Side-chain changes in a minibinder against CorC

The target was the magnesium and cobalt efflux protein CorC from Succinivibrionaceae.

Target sequence: MSSDSLKTKSAHFINRLLHGIKPNDKGELADMIKDASDRDIIDDDTESMLSGVFEISKRRLCDIMIPRSQMITIDSNSSIEDAVKIIAKHGHSRYPVICEDKDHIIGILLAKDLLPYAISSEKNKPTVDKLVHPLVIVPEFKRVDSMLKEFQENRFHMAVVVDEFGGVCGLVTIEDILEIIVGDIGDEYDDEEDTLTDDIIKSADDSYLIKGQTPIEAFNDFFKTTLPKVDVDTVAGMVIHALGHLPQKDESVSINGFNFKVLNATHRQVQLLQVRKENLTTYQEQD

Starting minibinder sequence: GDAERKARIRFLIAILVLLLKFFIKDDFTDDDDRKELLDIAQDILDAPNNDERRRGALKVLKVIYDSDKISPKTTKAIRKLALKLMRLANKDDQ

Backbone model:
């Protein structure tokens, strides 16, 4: 299946979702999403994401864009060092590159493209204008759902928004649109969001995903079994005790007829385990 | 009834798979991990049953935990979506 076929299927589904929904259907669909949340079919986070999809169907770029006055730009004649200062101050991944003023954007600078030159002692570093990528220009009344489709199909990340006179009125990024749909995913070092809301989740191939912090009692209740209690309270503690060390990813141990494989761990704790009941044939062969 | 509830769940699964594809595309240019993840996402979308959907979601998790080339923010988003796909498939089986 080619990349073009994937883009076609994705674009068709989004168009069917957004343009196949009639005005009456939008109200009913919102009610269906709320009802699914009330029945615990979906959690609050999923409800919020789906509500975000409807919100983008109502919006135009002028409603969500970063306005011209708030755009952070880099001059085309800037040195690498000057551009790095701007990037360090503002922390964006992409910047419009201008010649003279904000109405004359020549391209987009990716912050990551400066890294080789920022650490180099080479004397003949290029100016910013040599590092730009092609610019995408879109009208301010373009629908957000249409812009999302173009980002997906053409693999663009930023577009400059212009008014009917060709003046730059702002910019939009795919991240801004995704933020509306999914909310703040965050990049905090506290991994609370990486923790499963349920301790035990059925997975593929007769296996389960289990949080390391799952109480042994909860495991025993779920699987109707009795794991050995060895001065530990959690499944992760039991696995560490059985191995005799803090395991790395892909290490496994068999305990009481279950295989525990570490799917994710930090240097301090086991976060996620894949658990499978072992083959009874193996147990019977011991006799 | 029950058929209507399952249709709603299947629709939500499809939306989550499209969001998954979006986050995968956002982080990469031409990475083998990106190509592998996009192929898995398409397999989930085309899956005939929930066992295959869960299998696909698990494959996604293994790729992102094995990779050292995916940004932490993207890894977090993809993991969150893969787990949500598993939960919805499990709810669909009820």

All structures and outcomes described here were computed predictions, and none was measured in a laboratory.

The first step made the changes F23I/D26Y in helix 1 of the binder. Per the model, binding moved upward relative to the starting design. Binder Phe23 had rested against target Leu178, Val182 and Ile185, whereas the smaller Ile23 met target Ile181. Binder Asp26 had only grazed target Ile174, but Tyr26 lay against target Leu148 and Lys149. The binder also shifted, bringing its Phe22 onto target Val53, Ile56 and Ile181. An aromatic ring plausibly suited this largely nonpolar surface better than a carboxylate, although the gain could not be assigned to either change alone. Both were carried forward.

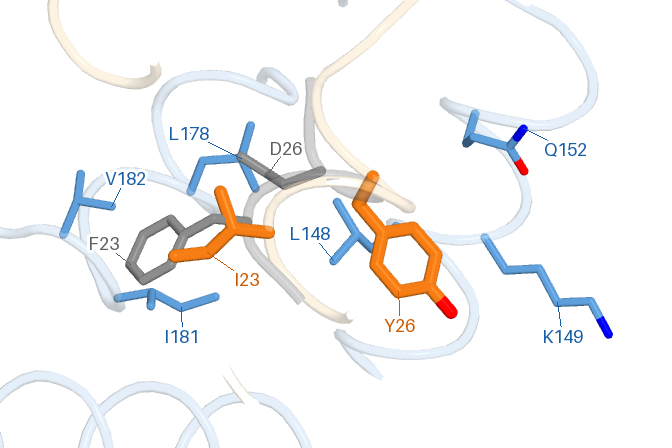
D26Y and F23I near target Leu148, Lys149, Leu178 and Ile181, with the old binder laid onto the new pose, old side chains in gray, new ones in orange and target residues in blue. Here and below, any dashes link polar atoms that lie close in one sampled model; some don't hold up in repeat predictions, and the text doesn't count them.

The second step introduced R54W in helix 3. Following this change, predicted binding to the target was greatly reduced. Binder Arg54 had lain along target Lys202, Ser203 and Ala204, despite the like charge of the lysine. With tryptophan there, the model could not place the binder reliably. A flexible, polar side chain may have fitted this site in a way that a broad, rigid ring could not, and Arg54 was retained.

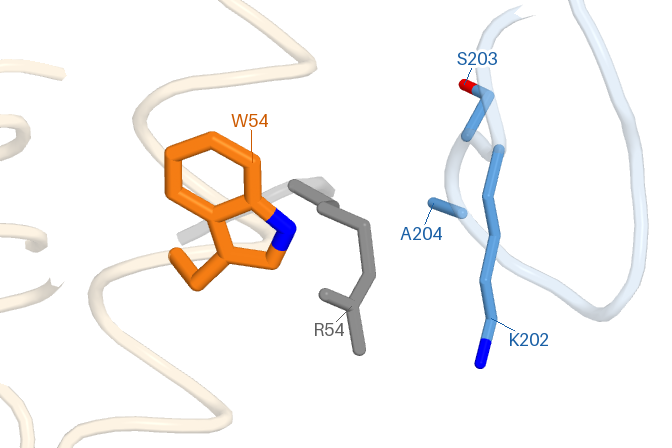
R54W beside target Lys202, Ser203 and Ala204, with the variant laid onto the earlier design's pose.

With A14S/T29K in place in the third step, the binder was predicted to underperform the best design so far. Neither alanine nor serine at binder position 14, in helix 1, made a lasting contact. Binder Thr29, in a loop, had brushed target Arg155 and His157, which Lys29 no longer did. The pose shifted, separating binder Leu18, Leu19 and Phe22 from target Leu17, Met49 and Val53, respectively. Serine favors a helix less than alanine and might have unsettled helix 1, but the loop change could also have been responsible. Neither was kept.

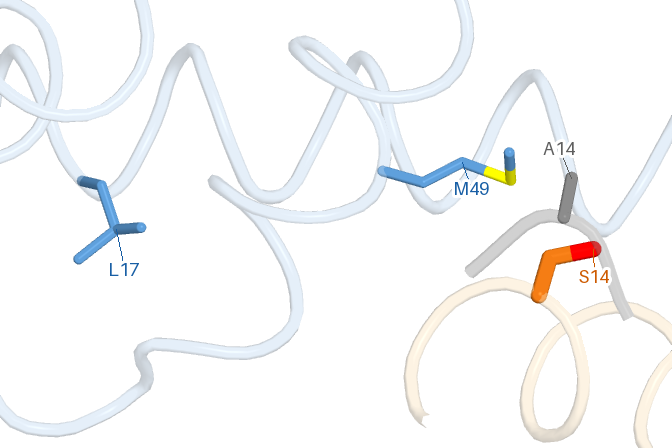
A14S, shown with target Leu17 and Met49.

The fourth step combined Y26W/L61G, and modelled binding fell far below that of the best design so far. Binder Tyr26 had been in contact with target Leu148 and Lys149, while binder Leu61, in helix 3, had only a marginal contact with target Leu209. The variant had no dependable bound arrangement. Glycine removes a nonpolar side chain and loosens the backbone, so it may have damaged the binder's own fold, or tryptophan may have been too large for the tyrosine's site. The pair was discarded.

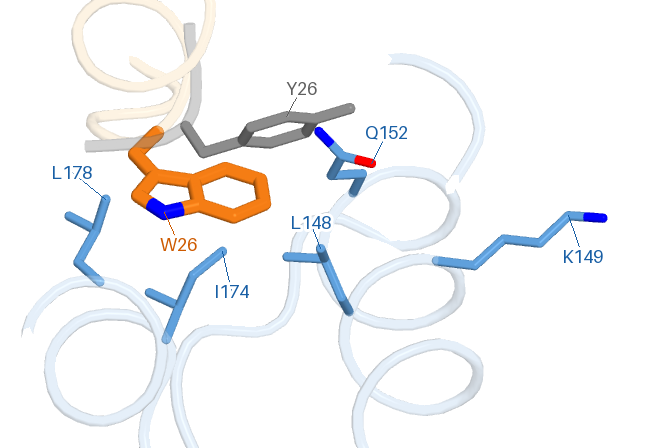
Y26W among target Leu148, Lys149, Gln152, Ile174 and Leu178.

Following E4Q/F22S in the fifth step, computed binding was reduced. Both changes lay in helix 1, where position 4 had no persistent contact before or after. Binder Phe22 had been nestled among target Val53, Ile56, Leu148 and Ile181, but Ser22 merely skimmed target Gln152. The binder moved, and its Leu18, Leu19 and Tyr26 parted from target Leu17, Met49 and Leu148, respectively. Removal of a ring from a hydrophobic cluster was the likelier cause, though it was not tested alone. Glu4 and Phe22 stayed in the binder.

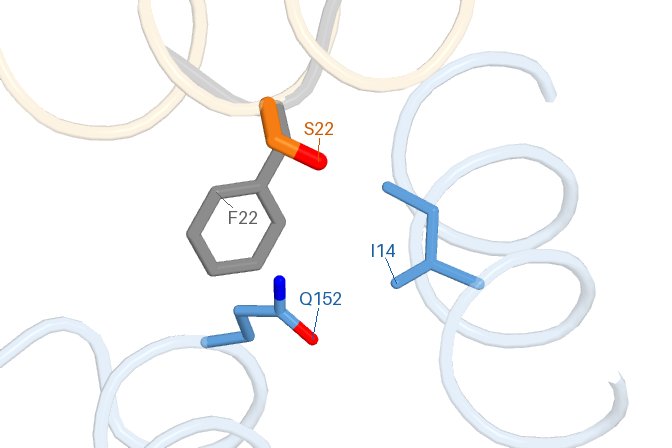
F22S with target Ile14 and Gln152, the old binder laid onto the new pose.

With D27F/K73R in place in the sixth step, the binder appeared in the prediction to roughly match the best design so far. Binder Asp27, in helix 1, had touched target Leu178, and Phe27 extended this contact to target Leu148, Ile174, Ile177 and Ile181. In helix 4, binder Arg73 preserved the salt bridge that Lys73 had made with target Glu179 and also leaned on target Leu178. The added contacts did not explain the level outcome, a reminder that a fuller interface need not be a better one. The pair was not adopted.

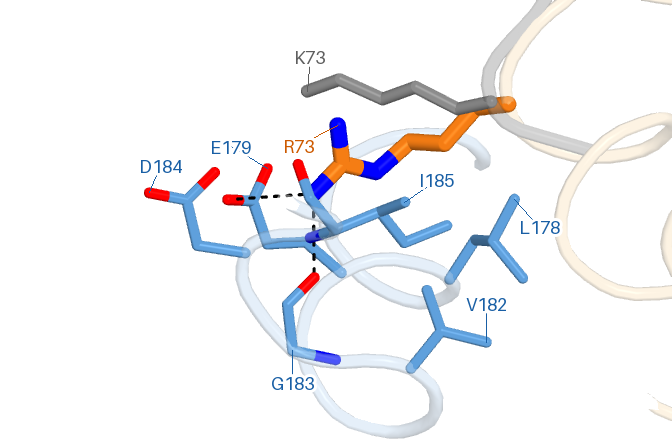
K73R near target Leu178, Glu179 and the stretch from Val182 to Ile185.

The seventh step tried D27F/R55K. According to the model, binding moved downward from the best design so far. Binder Phe27 again reached target Leu148, Ile174, Ile177 and Leu178. In helix 3, binder Arg55 had rested on target Ala204 and formed a salt bridge with target Asp205, whereas Lys55 lost the bridge and only grazed target Ser203 and Ala204. Binder Asp51 now lay near the like charge of target Asp205, although binder Lys80 and Lys84 gained contacts with target Asp45. Lysine keeps the charge of arginine but lacks its reach and its broad hydrogen-bonding group, which may have mattered here. This variant was set aside.

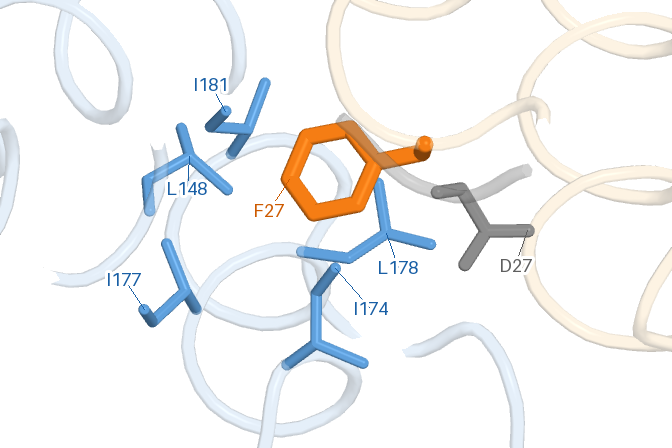
D27F among target Leu148, Ile174, Ile177, Leu178 and Ile181.

The eighth step introduced I23L/K76Y, after which predicted binding was sharply reduced. Binder Leu23 kept the contact with target Ile181 and added target Val182. In helix 4, binder Lys76 had lain against target Ile185 and Tyr189 and donated a hydrogen bond to the backbone of target Gly186. Tyr76 simply touched that glycine, while binder Lys73 gained packing against target Glu179. Loss of the Lys76 interactions offered one explanation, but a poorer fit of leucine at position 23 could not be excluded. Both changes were dropped.

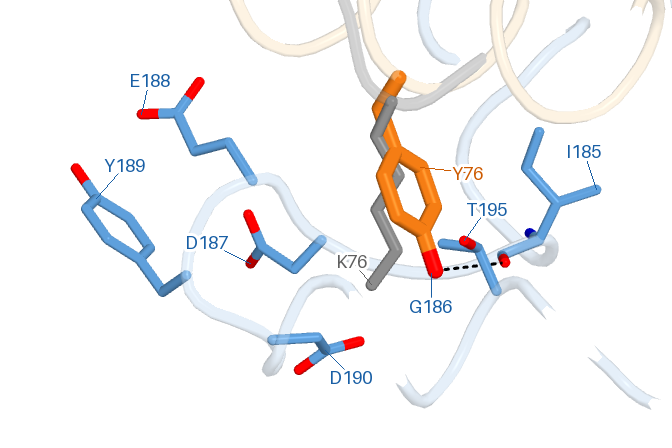
K76Y beside target residues including Ile185, Gly186 and Tyr189.

With D27F/K62N in place in the ninth step, the binder was predicted to outbind the best design so far. Binder Phe27 covered target Leu148, Ile174, Ile177, Leu178 and Ile181, where aspartate had met only Leu178. In helix 3, binder Lys62 had been close to the like charge of target Lys261, and the neutral Asn62 instead formed a hydrogen bond with target Lys249. Elsewhere, binder Leu61 met target Leu263 and binder Lys80 paired with target Asp45, although binder Tyr65 left target Leu272 and binder Arg87 approached target Lys211. Better hydrophobic coverage and relief of repulsion at position 62 were both plausible benefits. Since D27F had given different outcomes with different partners, it could not take the credit alone. Both changes were carried forward.

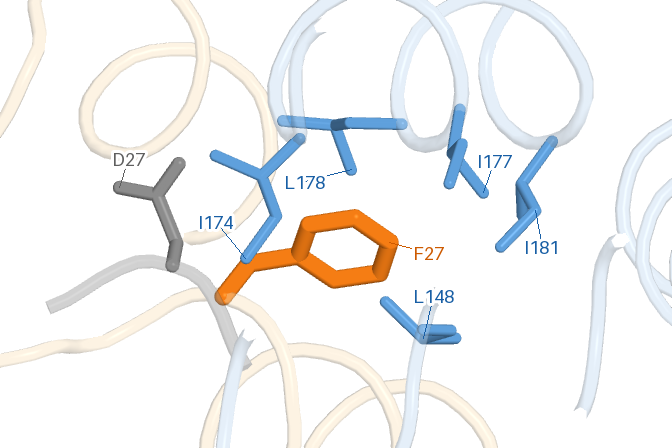
D27F, shown with target Leu148, Ile174, Ile177, Leu178 and Ile181.

The tenth step made the single change D66N in helix 3, and modelled binding declined relative to the best design so far. Binder Asp66 had formed a salt bridge with target Lys249 while lying near target Asp250. Asn66 offered the lysine only a hydrogen bond, and binder Leu61, Lys80 and Arg87 lost their respective contacts with target Leu263, Asp45 and Asp198. Because aspartate and asparagine are nearly the same size, the result suggested that attraction to the lysine outweighed repulsion from the neighboring acid. Asp66 was retained.

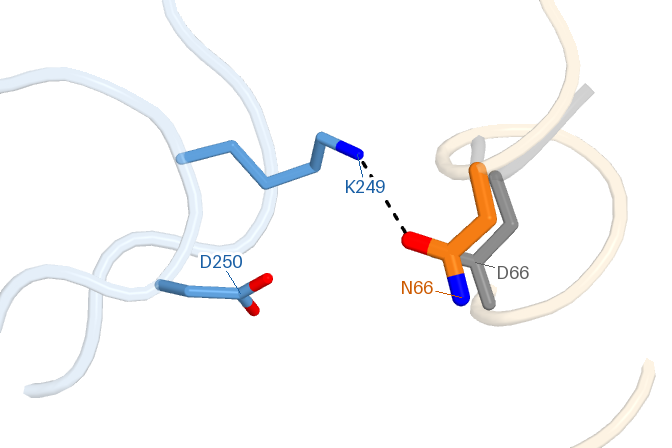
D66N beside target Lys249 and Asp250.

Following K21M/M86F in the eleventh step, expected binding was greatly reduced. Binder Lys21, in helix 1, had rested on target Leu18, and binder Met86, in helix 4, had fitted against target Ile201, Lys202, Ser203 and Leu209. Neither replacement held a stable contact, and binder Arg54 also withdrew from target Lys202 and Ala204. A rigid phenyl ring may have been unable to follow the surface of these target strands as methionine did, although the change at position 21 could have contributed. Neither was kept.

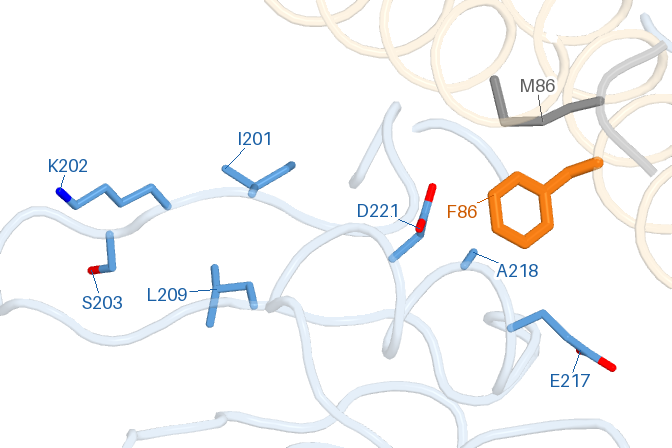
M86F near target residues including Ile201, Lys202, Ser203 and Leu209.

With R79P/M86D in place in the twelfth step, the binder was predicted to fall far short of the best design so far. Binder Arg79 had only brushed target Asp190, whereas binder Met86 had occupied the strand surface around target Ile201 and Leu209. No reliable complex emerged for the variant. Either change could account for this, since proline could disrupt helix 4 and aspartate would bring a charge against nonpolar side chains. The pair was discarded.

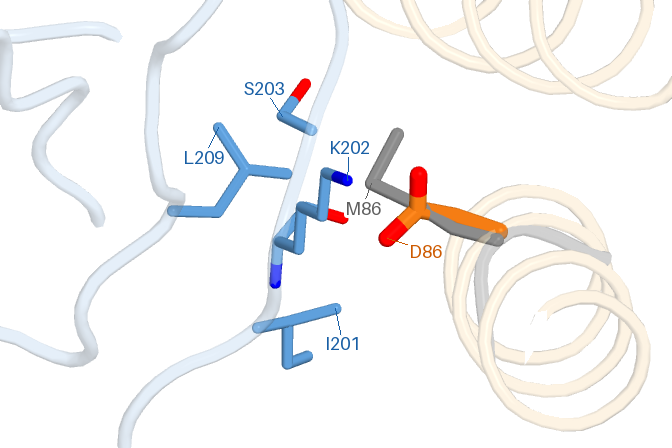
M86D with target Ile201, Lys202, Ser203 and Leu209, the variant laid onto the earlier design's pose.

The thirteenth step made the single change L16N in helix 1. Per the model, binding rose above that of the best design so far. Binder Leu16 had simply touched target Thr46, whereas Asn16 formed a hydrogen bond with it. Binder Ile23 and Lys73 also picked up contacts with target Ile181 and Leu178, respectively. The amide probably helped by giving the threonine a polar partner, which leucine could not supply. The change was carried forward.

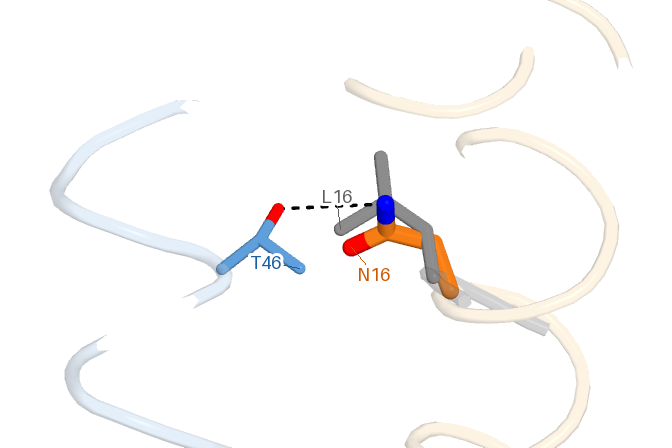
L16N beside target Thr46.

Following R79E/K80H in the fourteenth step, predicted binding was enhanced. Both changes lay in helix 4. Binder Arg79 had grazed target Glu188 and Asn264, and Glu79 remained peripheral, just reaching the asparagine. Binder Lys80 had formed a salt bridge with target Asp45 and touched target Met49, while His80 hydrogen-bonded to that aspartate and lay against it, target Met49 and target Ile185. Binder Tyr65 regained target Leu272 and binder Lys73 hydrogen-bonded to the backbone of target Gly183, while binder Leu61 and Lys76 left target Leu263 and Ile185, respectively. A polar ring may have suited this mixed surface, although its effect was not isolated. Both changes were kept.

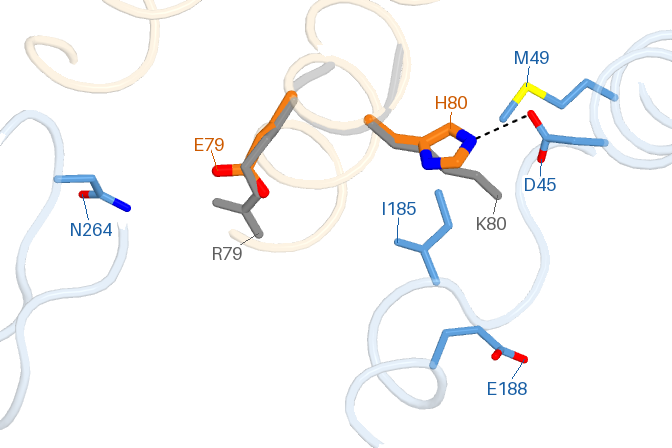
K80H and R79E with target Asp45, Met49, Ile185, Glu188 and Asn264.

The best design overall carried L16N/F23I/D26Y/D27F/K62N/R79E/K80H. It was predicted to bind far better than the starting design, and its interface was modelled with confidence.

Final sequence: GDAERKARIRFLIAINVLLLKFIIKYFFTDDDDRKELLDIAQDILDAPNNDERRRGALKVLNVIYDSDKISPKTTKAIEHLALKLMRLANKDDQ

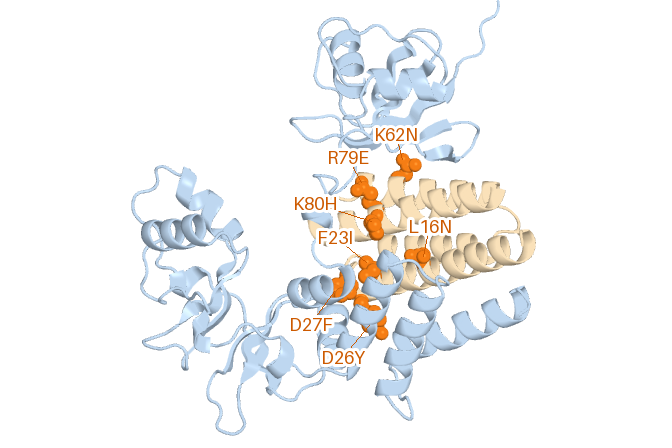
The whole final complex, with the target in pale blue, the binder in pale orange and the side chains that differ from the start as orange spheres.

Taken together, the predictions favored a hydrophobic face on binder helix 1, with aromatic residues at positions 22, 26 and 27 and isoleucine at 23 covering the target surface around Val53, Leu148, Leu178 and Ile181. Near target Asp45 and Thr46 they favored hydrogen-bonding partners, namely asparagine at binder position 16 and, in company with Glu79, histidine at 80. Target Lys249 was best served by a neutral amide at binder position 62 and an acid at 66. Along the target segment from Ile201 to Leu209, the preferred designs kept arginines at binder positions 54 and 55 and a flexible methionine at 86.

The predictions argued against tryptophan at binder position 54 and against removing the charge at 66. Less certainly, because these changes came in pairs, they also disfavored a small polar residue at 22, lysine at 55, tyrosine in place of Lys76, a ring or an acid at 86, and glycine or proline within the binder's helices.